A site that mixes exposed backbone with aromatic and aliphatic side chains poses a double problem: a binder must cover the nonpolar surface while replacing the water around every polar group it buries. The target here is the bacterial divalent-cation tolerance protein CutA, and the binder is a 118-residue nanobody. All structures and outcomes are computed, and none has been checked by experiment.

Target sequence: MSVNVILCTVPKYEVARNIALALVENNIAACVNIVPSVTSVYRWEGKTETDQECQLLIKTTAEKVEQAYLLVKSQHPYDVPEWLVIPNVDGSPEYLRWIQNQTRQTKDGPRKLIK

Starting nanobody: QVQLVESGGGLVQPGGSLRLSCAASGFTFSKRGMNWYRQVPGQGLEWVTSINTDGRTSYADSVKGRFTVSRDNPKSTVSLQMNSLKPEDTGVYYCMAKGYIPGTGYHWGQGTQVTVSS

Co-folded model of the target and the binder:
């Protein structure tokens, strides 16, 4: 399954942390990076605005993207959060395989303790 | 001015129930999704539940089956029924009114304390 990286900003760190934990603990993402301080610059209602936010980098598979979106949307402070999907991400075979394994619990593969 | 005021917290023994309420004013309540969060002692803020504008709900796994969120749009209130309470549910519970997109604002209440202890 192809590996995707998803960009999602969250305006409050503790909410970002909760989202990241939920994604990983439910095997929806293998890893979520939280970049704790990004400056967002944008125009809104005719004015240039500057906000401090957190940036999530969600590492998952294409199969899990919709499930990740629904979880994030439910917990996110905005109904239309930033959600940008970078598809078909290449990388080292071992790291890509790890992402695929973490986001899919297989009954047919080797049995290991879940962390 | 936007206000969200939580109430209904208190001390309860394990296995007990509480009903929290969040009264909203200063915005069009029916057009906002609403969340409940809790601040657990020694831990960060934790999402508990959401209810969208058309009544669809979502719950954290830790509370699913025990907690029920509801909204009353004519009264501009959201409620959280908490049953089978556990010591792990102890914390300050906040309601939040969601914004639509960045720049439209989102709002937190002041919180209400829930303590589950024998």

Residues are numbered sequentially along each chain, without an antibody numbering scheme. In the starting model, the binder's CDR3 follows the target loop from His76 to Val80 and reaches target Trp44, while framework residues rest against neighbouring helices. Each step mutates the parent sequence, meaning the best design so far, and is compared with it.

The first step, Met96Val/Lys98Arg/Gly99Ser, lowers predicted affinity. In the parent, Met96 lies against target Pro77, Lys98 hydrogen-bonds to the backbone of target Lys73 and His76 and forms a salt bridge with Asp79, and Gly99 pairs its backbone with Pro77 and Asp79. The variant has no reliable pose. Any of these CDR3 changes could disturb that close fit.

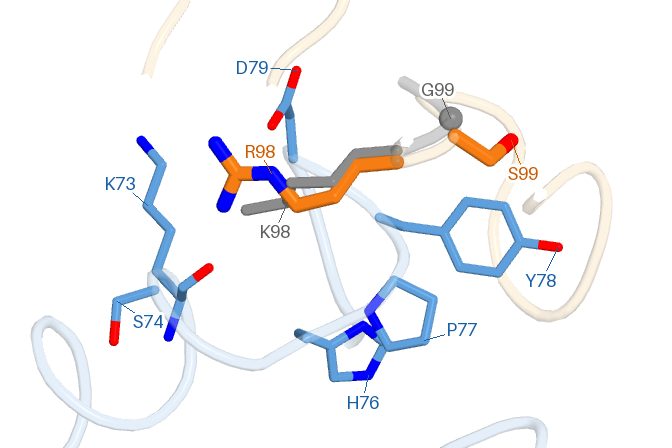
Lys98Arg and Gly99Ser overlaid on the parent pose near target Lys73 and His76 to Asp79, with old side chains gray, new ones orange and target residues blue. Only one of the repeated predictions is pictured each time, with dashes for its possible hydrogen bonds; some don't hold up in repeat predictions, and the text doesn't count them.

With Tyr100Phe, predicted affinity is essentially unchanged. Either residue makes backbone hydrogen bonds to target Asp79 and Val80 and rests on Val80, so the hydroxyl appears dispensable. The parent keeps its tyrosine.

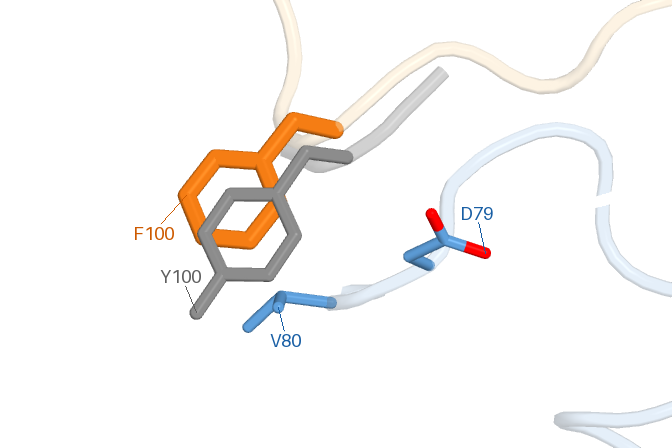
Tyr100Phe beside target Asp79 and Val80.

Ser58Pro/Ile101Phe/Tyr106Asn gives lower predicted affinity. Originally, Ser58 in CDR2 grazes target Ser74, Ile101 sits against Trp44 and Val80, and Tyr106 covers Pro11, Pro77 and Tyr78. The variant cannot be placed with confidence, and the loss cannot be assigned to one mutation.

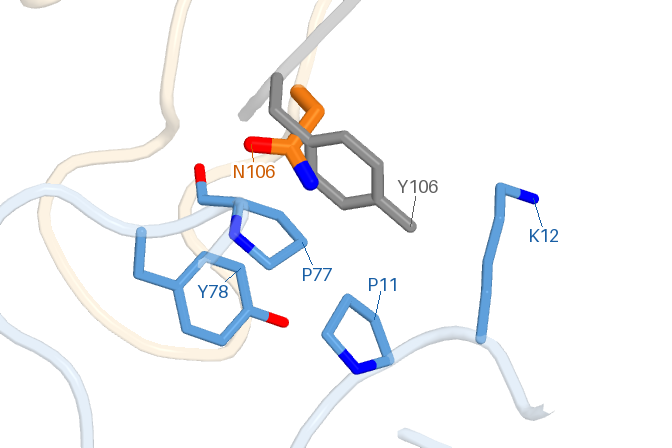
Tyr106Asn near target Pro11, Lys12, Pro77 and Tyr78.

Predicted affinity is much lower for Tyr106Phe, and the binding mode becomes uncertain. Phenylalanine retains the ring that covers target Pro11, Pro77 and Tyr78, and the lost hydroxyl has no evident hydrogen-bond partner on the target. The contacts leave this result unexplained.

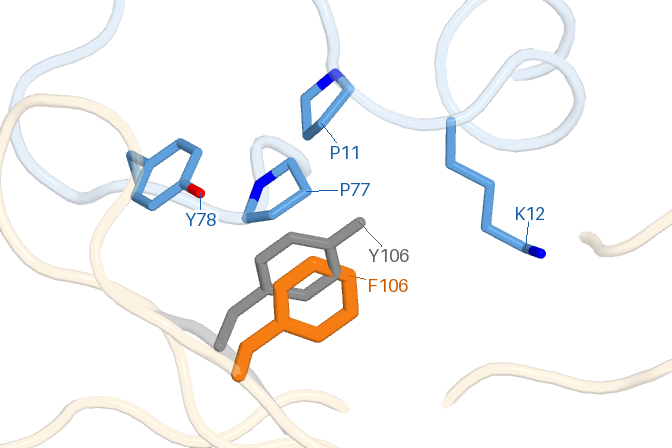
Tyr106Phe overlaid on the parent pose by target Pro11, Lys12, Pro77 and Tyr78.

Met96Phe reduces predicted affinity and yields no dependable pose. The flexible methionine at the base of CDR3 can mould itself to target Pro77, whereas a rigid ring may not fit the same space.

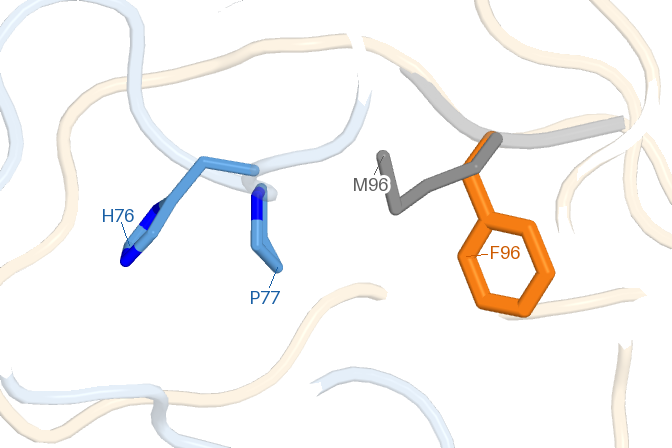
Met96Phe overlaid on the parent pose next to target His76 and Pro77.

After Ile101Val, predicted affinity stays about level. Valine is one carbon smaller but still reaches target Trp44 and Val80, suggesting that this nonpolar patch allows some variation in size. Ile101 remains in the parent.

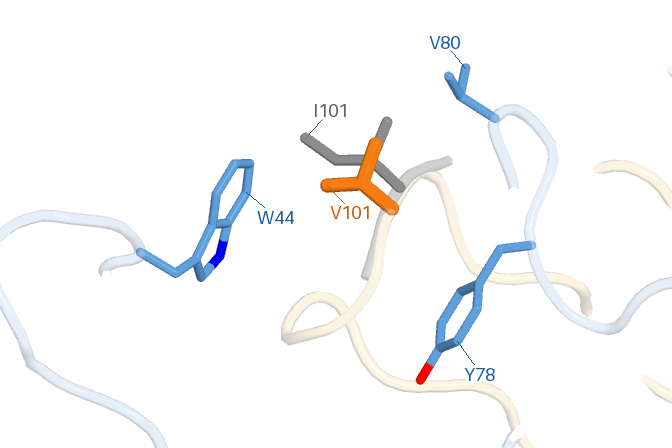
Ile101Val among target Trp44, Tyr78 and Val80.

Gly99Trp sharply lowers predicted affinity, with no convincing pose. Glycine brings the binder's backbone close enough to hydrogen-bond with that of target Pro77 and Asp79. An indole probably crowds this pairing or prevents a loop conformation that glycine permits.

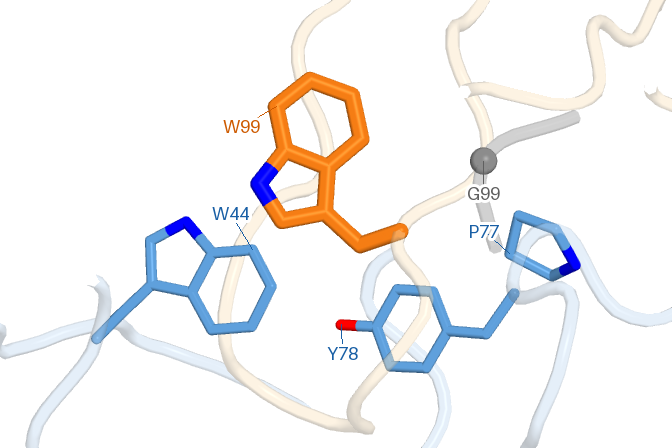
Gly99Trp near target Trp44, Pro77 and Tyr78.

For Thr104Val, predicted affinity is far lower. Thr104 lies against target Trp44, and valine has nearly the same shape, yet the variant is not reliably placed. A polar group may help this part of CDR3 hold its shape or face solvent, though the contacts do not show this.

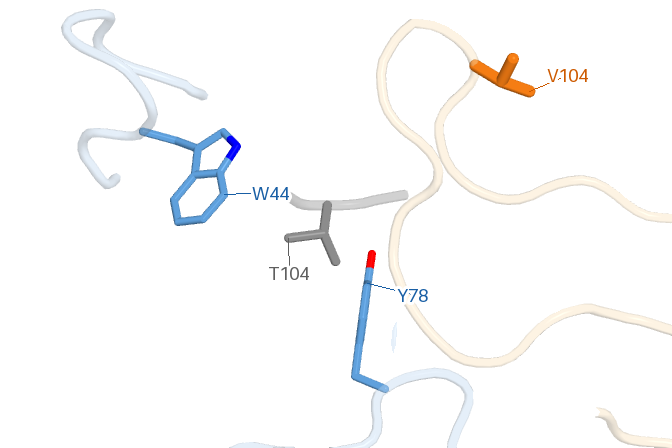
Thr104Val overlaid on the parent pose beside target Trp44 and Tyr78.

Ser50Asp/Gly99Asn/Gly103Leu brings a large fall in predicted affinity and leaves the pose unresolved. In the parent, Ser50 of CDR2 hydrogen-bonds to the backbone of target Ser74, Gly99 pairs with Pro77 and Asp79, and the Gly103 backbone bonds to Trp44. A buried charge or side chains added at either glycine could each be costly, but their effects are not separated.

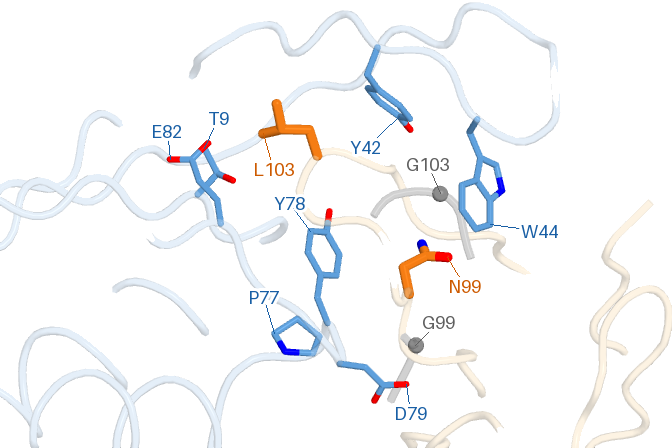
Gly99Asn and Gly103Leu near target Tyr42, Trp44 and Pro77 to Asp79.

Ile101Leu raises predicted affinity. Leucine touches the same target residues, Trp44 and Val80, and binder Lys98 now also lies against Asp79. Moving the side-chain branch outward may let the loop settle more closely. This variant becomes the parent sequence.

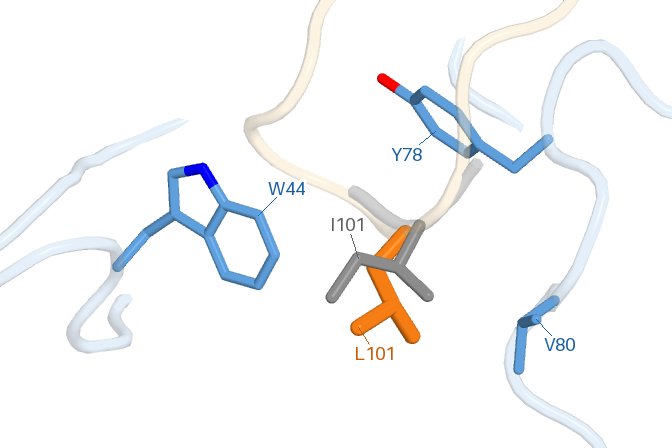
Ile101Leu among target Trp44, Tyr78 and Val80.

Tyr106Phe, repeated on the new parent, again gives much lower predicted affinity. No trustworthy pose replaces the one in which tyrosine covers target Pro11, Pro77 and Tyr78, so the penalty holds with either isoleucine or leucine at binder position 101.

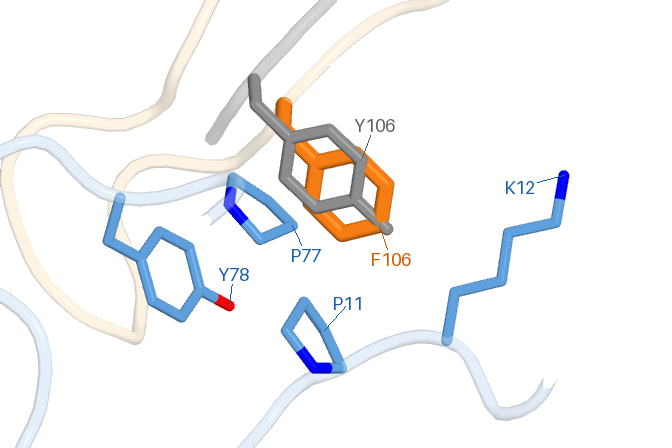
Tyr106Phe near target Pro11, Lys12, Pro77 and Tyr78.

Tyr106Ser leaves predicted affinity about the same. Serine only brushes target Pro77 and Tyr78, binder Thr104 loses contact with Trp44, and the Gly103 backbone hydrogen bond moves from Tyr42, its partner in this parent, to Trp44. The ring is evidently not essential. Serine and tyrosine share a hydroxyl, but their reach is so different that this is a doubtful explanation for phenylalanine faring worse. Tyr106 is retained.

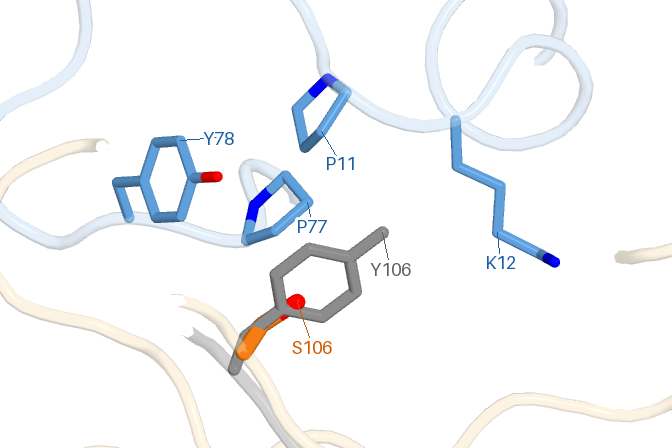
Tyr106Ser near target Pro11, Lys12, Pro77 and Tyr78.

Predicted affinity is much higher with Pro102Arg. Proline touches only target Tyr78. Arginine keeps that contact, lies along Tyr42, hydrogen-bonds to Thr9 and forms salt bridges with Glu53 and Glu82, while the binder's Gly103 regains its bond to Trp44. The gain probably comes from a long side chain passing the aromatic rings and delivering positive charge to acids that proline cannot reach. The mutation is carried forward.

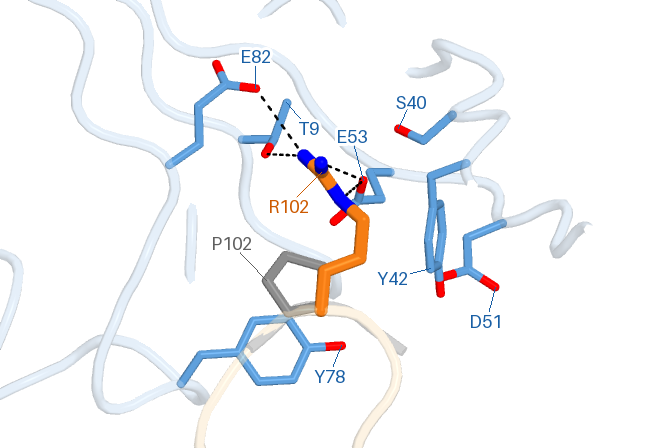
Pro102Arg among target Thr9, Tyr42, Glu53, Tyr78 and Glu82.

Lys31Ser/Ser58Tyr/Leu101Ile makes no appreciable difference to predicted affinity. In CDR1, Ser31 grazes target Asp79, where lysine had no steady contact. Tyr58 meets Ser74 more fully than serine did, and Ile101 keeps the contacts with Trp44 and Val80. A salt bridge between binder Asp61 and target Lys107 disappears. Small gains and losses may cancel, and the parent is unchanged.

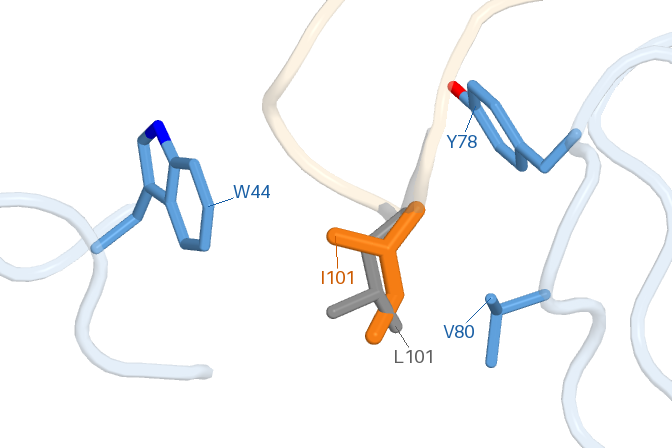
Leu101Ile among target Trp44, Tyr78 and Val80.

With Leu101Pro/Gly103Ser/Tyr106Arg, predicted affinity drops steeply and no pose is well supported. The replaced residues had engaged target Trp44, Val80 and the patch around Pro77. Proline and the loss of glycine both restrict the backbone, so a distorted CDR3 is plausible, although the arginine may also contribute.

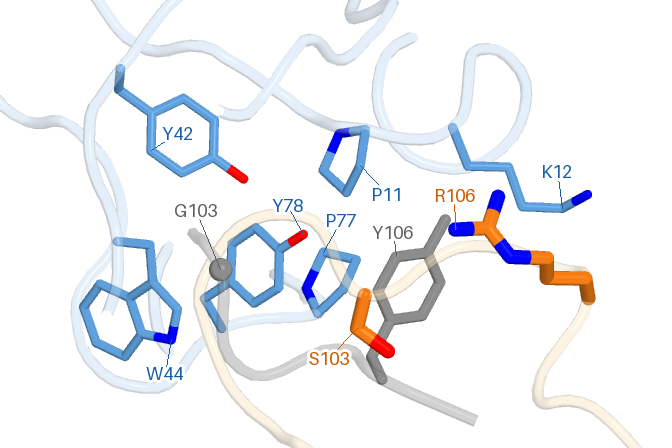
Tyr106Arg and Gly103Ser overlaid on the parent pose near target Pro11, Tyr42, Trp44, Pro77 and Tyr78.

Ser58Gln/Leu101Ile/Thr104Asp has higher predicted affinity. Gln58 rests against target Ser74, which serine only skimmed. Ile101 still meets Trp44 and Val80, Asp104 keeps threonine's contact with Trp44, and binder Lys98 gains contact with Tyr78. Aspartate fits the idea that position 104 prefers a polar residue, but no mutation can be credited alone. All three enter the parent sequence.

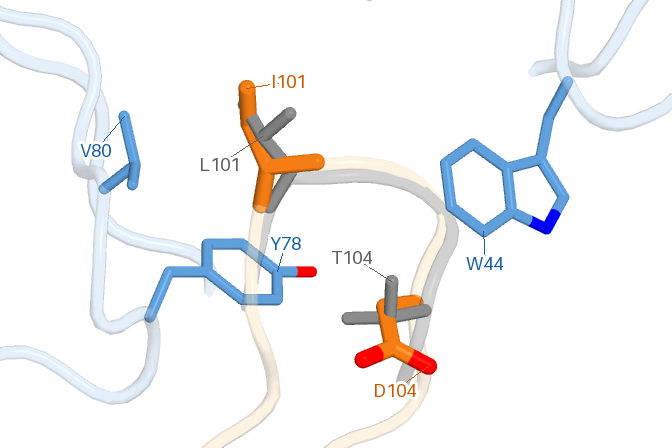
Leu101Ile and Thr104Asp beside target Trp44, Tyr78 and Val80.

Gln58Lys/Arg102Ser/Gly103Pro lowers predicted affinity greatly, and the variant has no credible pose. Serine cannot reproduce arginine's salt bridges to target Glu53 and Glu82, a likely cause. Proline may also upset the backbone bond to Trp44, and the effect of replacing the glutamine beside Ser74 is unknown.

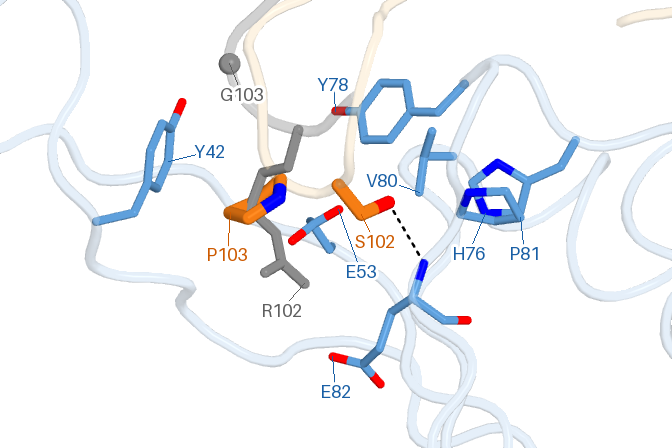
Arg102Ser and Gly103Pro near target Tyr42, Glu53, Tyr78 and Glu82.

Under Lys31Met/Gly103Phe/Tyr106His, predicted affinity is far lower. Met31 grazes target Asp79, as lysine does in this parent, and His106 preserves tyrosine's contacts. Phe103 leans on Tyr42 and Trp44 in place of glycine's hydrogen bond, and binder Arg102 gains contact with Tyr78. However, Ile101 leaves Trp44 and Val80, and Asp104 leaves Trp44. The added ring may displace its neighbours, though it is not tested alone.

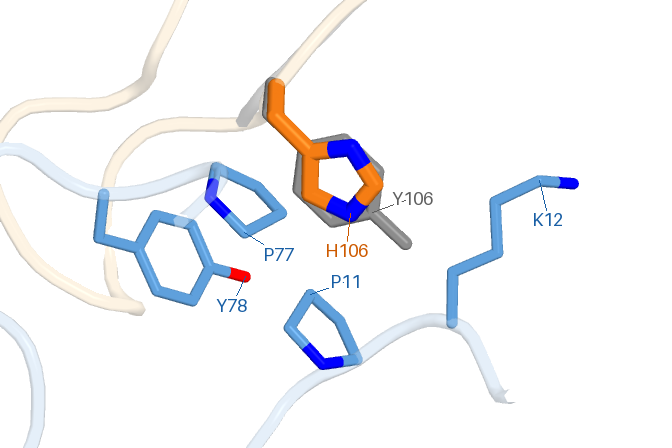
Tyr106His near target Pro11, Lys12, Pro77 and Tyr78.

The best design overall differs from the start by Ser58Gln/Pro102Arg/Thr104Asp, with position 101 back at isoleucine. Its predicted affinity is much higher than the starting nanobody's, and its interface is modelled with confidence.

Final nanobody: QVQLVESGGGLVQPGGSLRLSCAASGFTFSKRGMNWYRQVPGQGLEWVTSINTDGRTQYADSVKGRFTVSRDNPKSTVSLQMNSLKPEDTGVYYCMAKGYIRGDGYHWGQGTQVTVSS

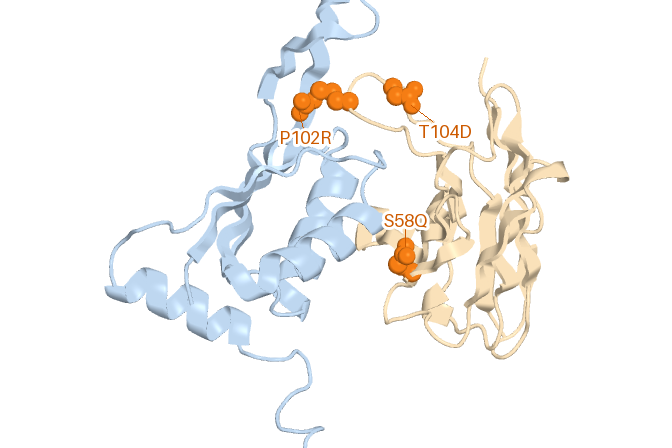
The final complex, with the target pale blue, the binder pale orange and the side chains that differ from the start as orange spheres.

For this target, the predictions favor a CDR3 that pairs closely with the backbone of the His76 to Val80 loop and brings positive charge to the nearby acids. The clearest gain is binder Arg102, which reaches target Glu53 and Glu82, while Lys98 engages Asp79. Position 100 accepts tyrosine or phenylalanine, and position 101 suits an aliphatic side chain against target Trp44 and Val80. Methionine is favored at 96, threonine or aspartate at 104, and tyrosine at 106, where serine is tolerated. Around this core, binder Asn35, Ser50 and Gln58 meet target Ser74, and framework Tyr37, Leu45, Trp47 and Trp108 cover the adjoining surface.

The predictions disfavor phenylalanine at 96 or 106, valine at 104 and tryptophan at 99. Every variant that replaces Gly99 or Gly103 has lower predicted affinity, so both are best kept, although Gly103 is only ever changed alongside other residues.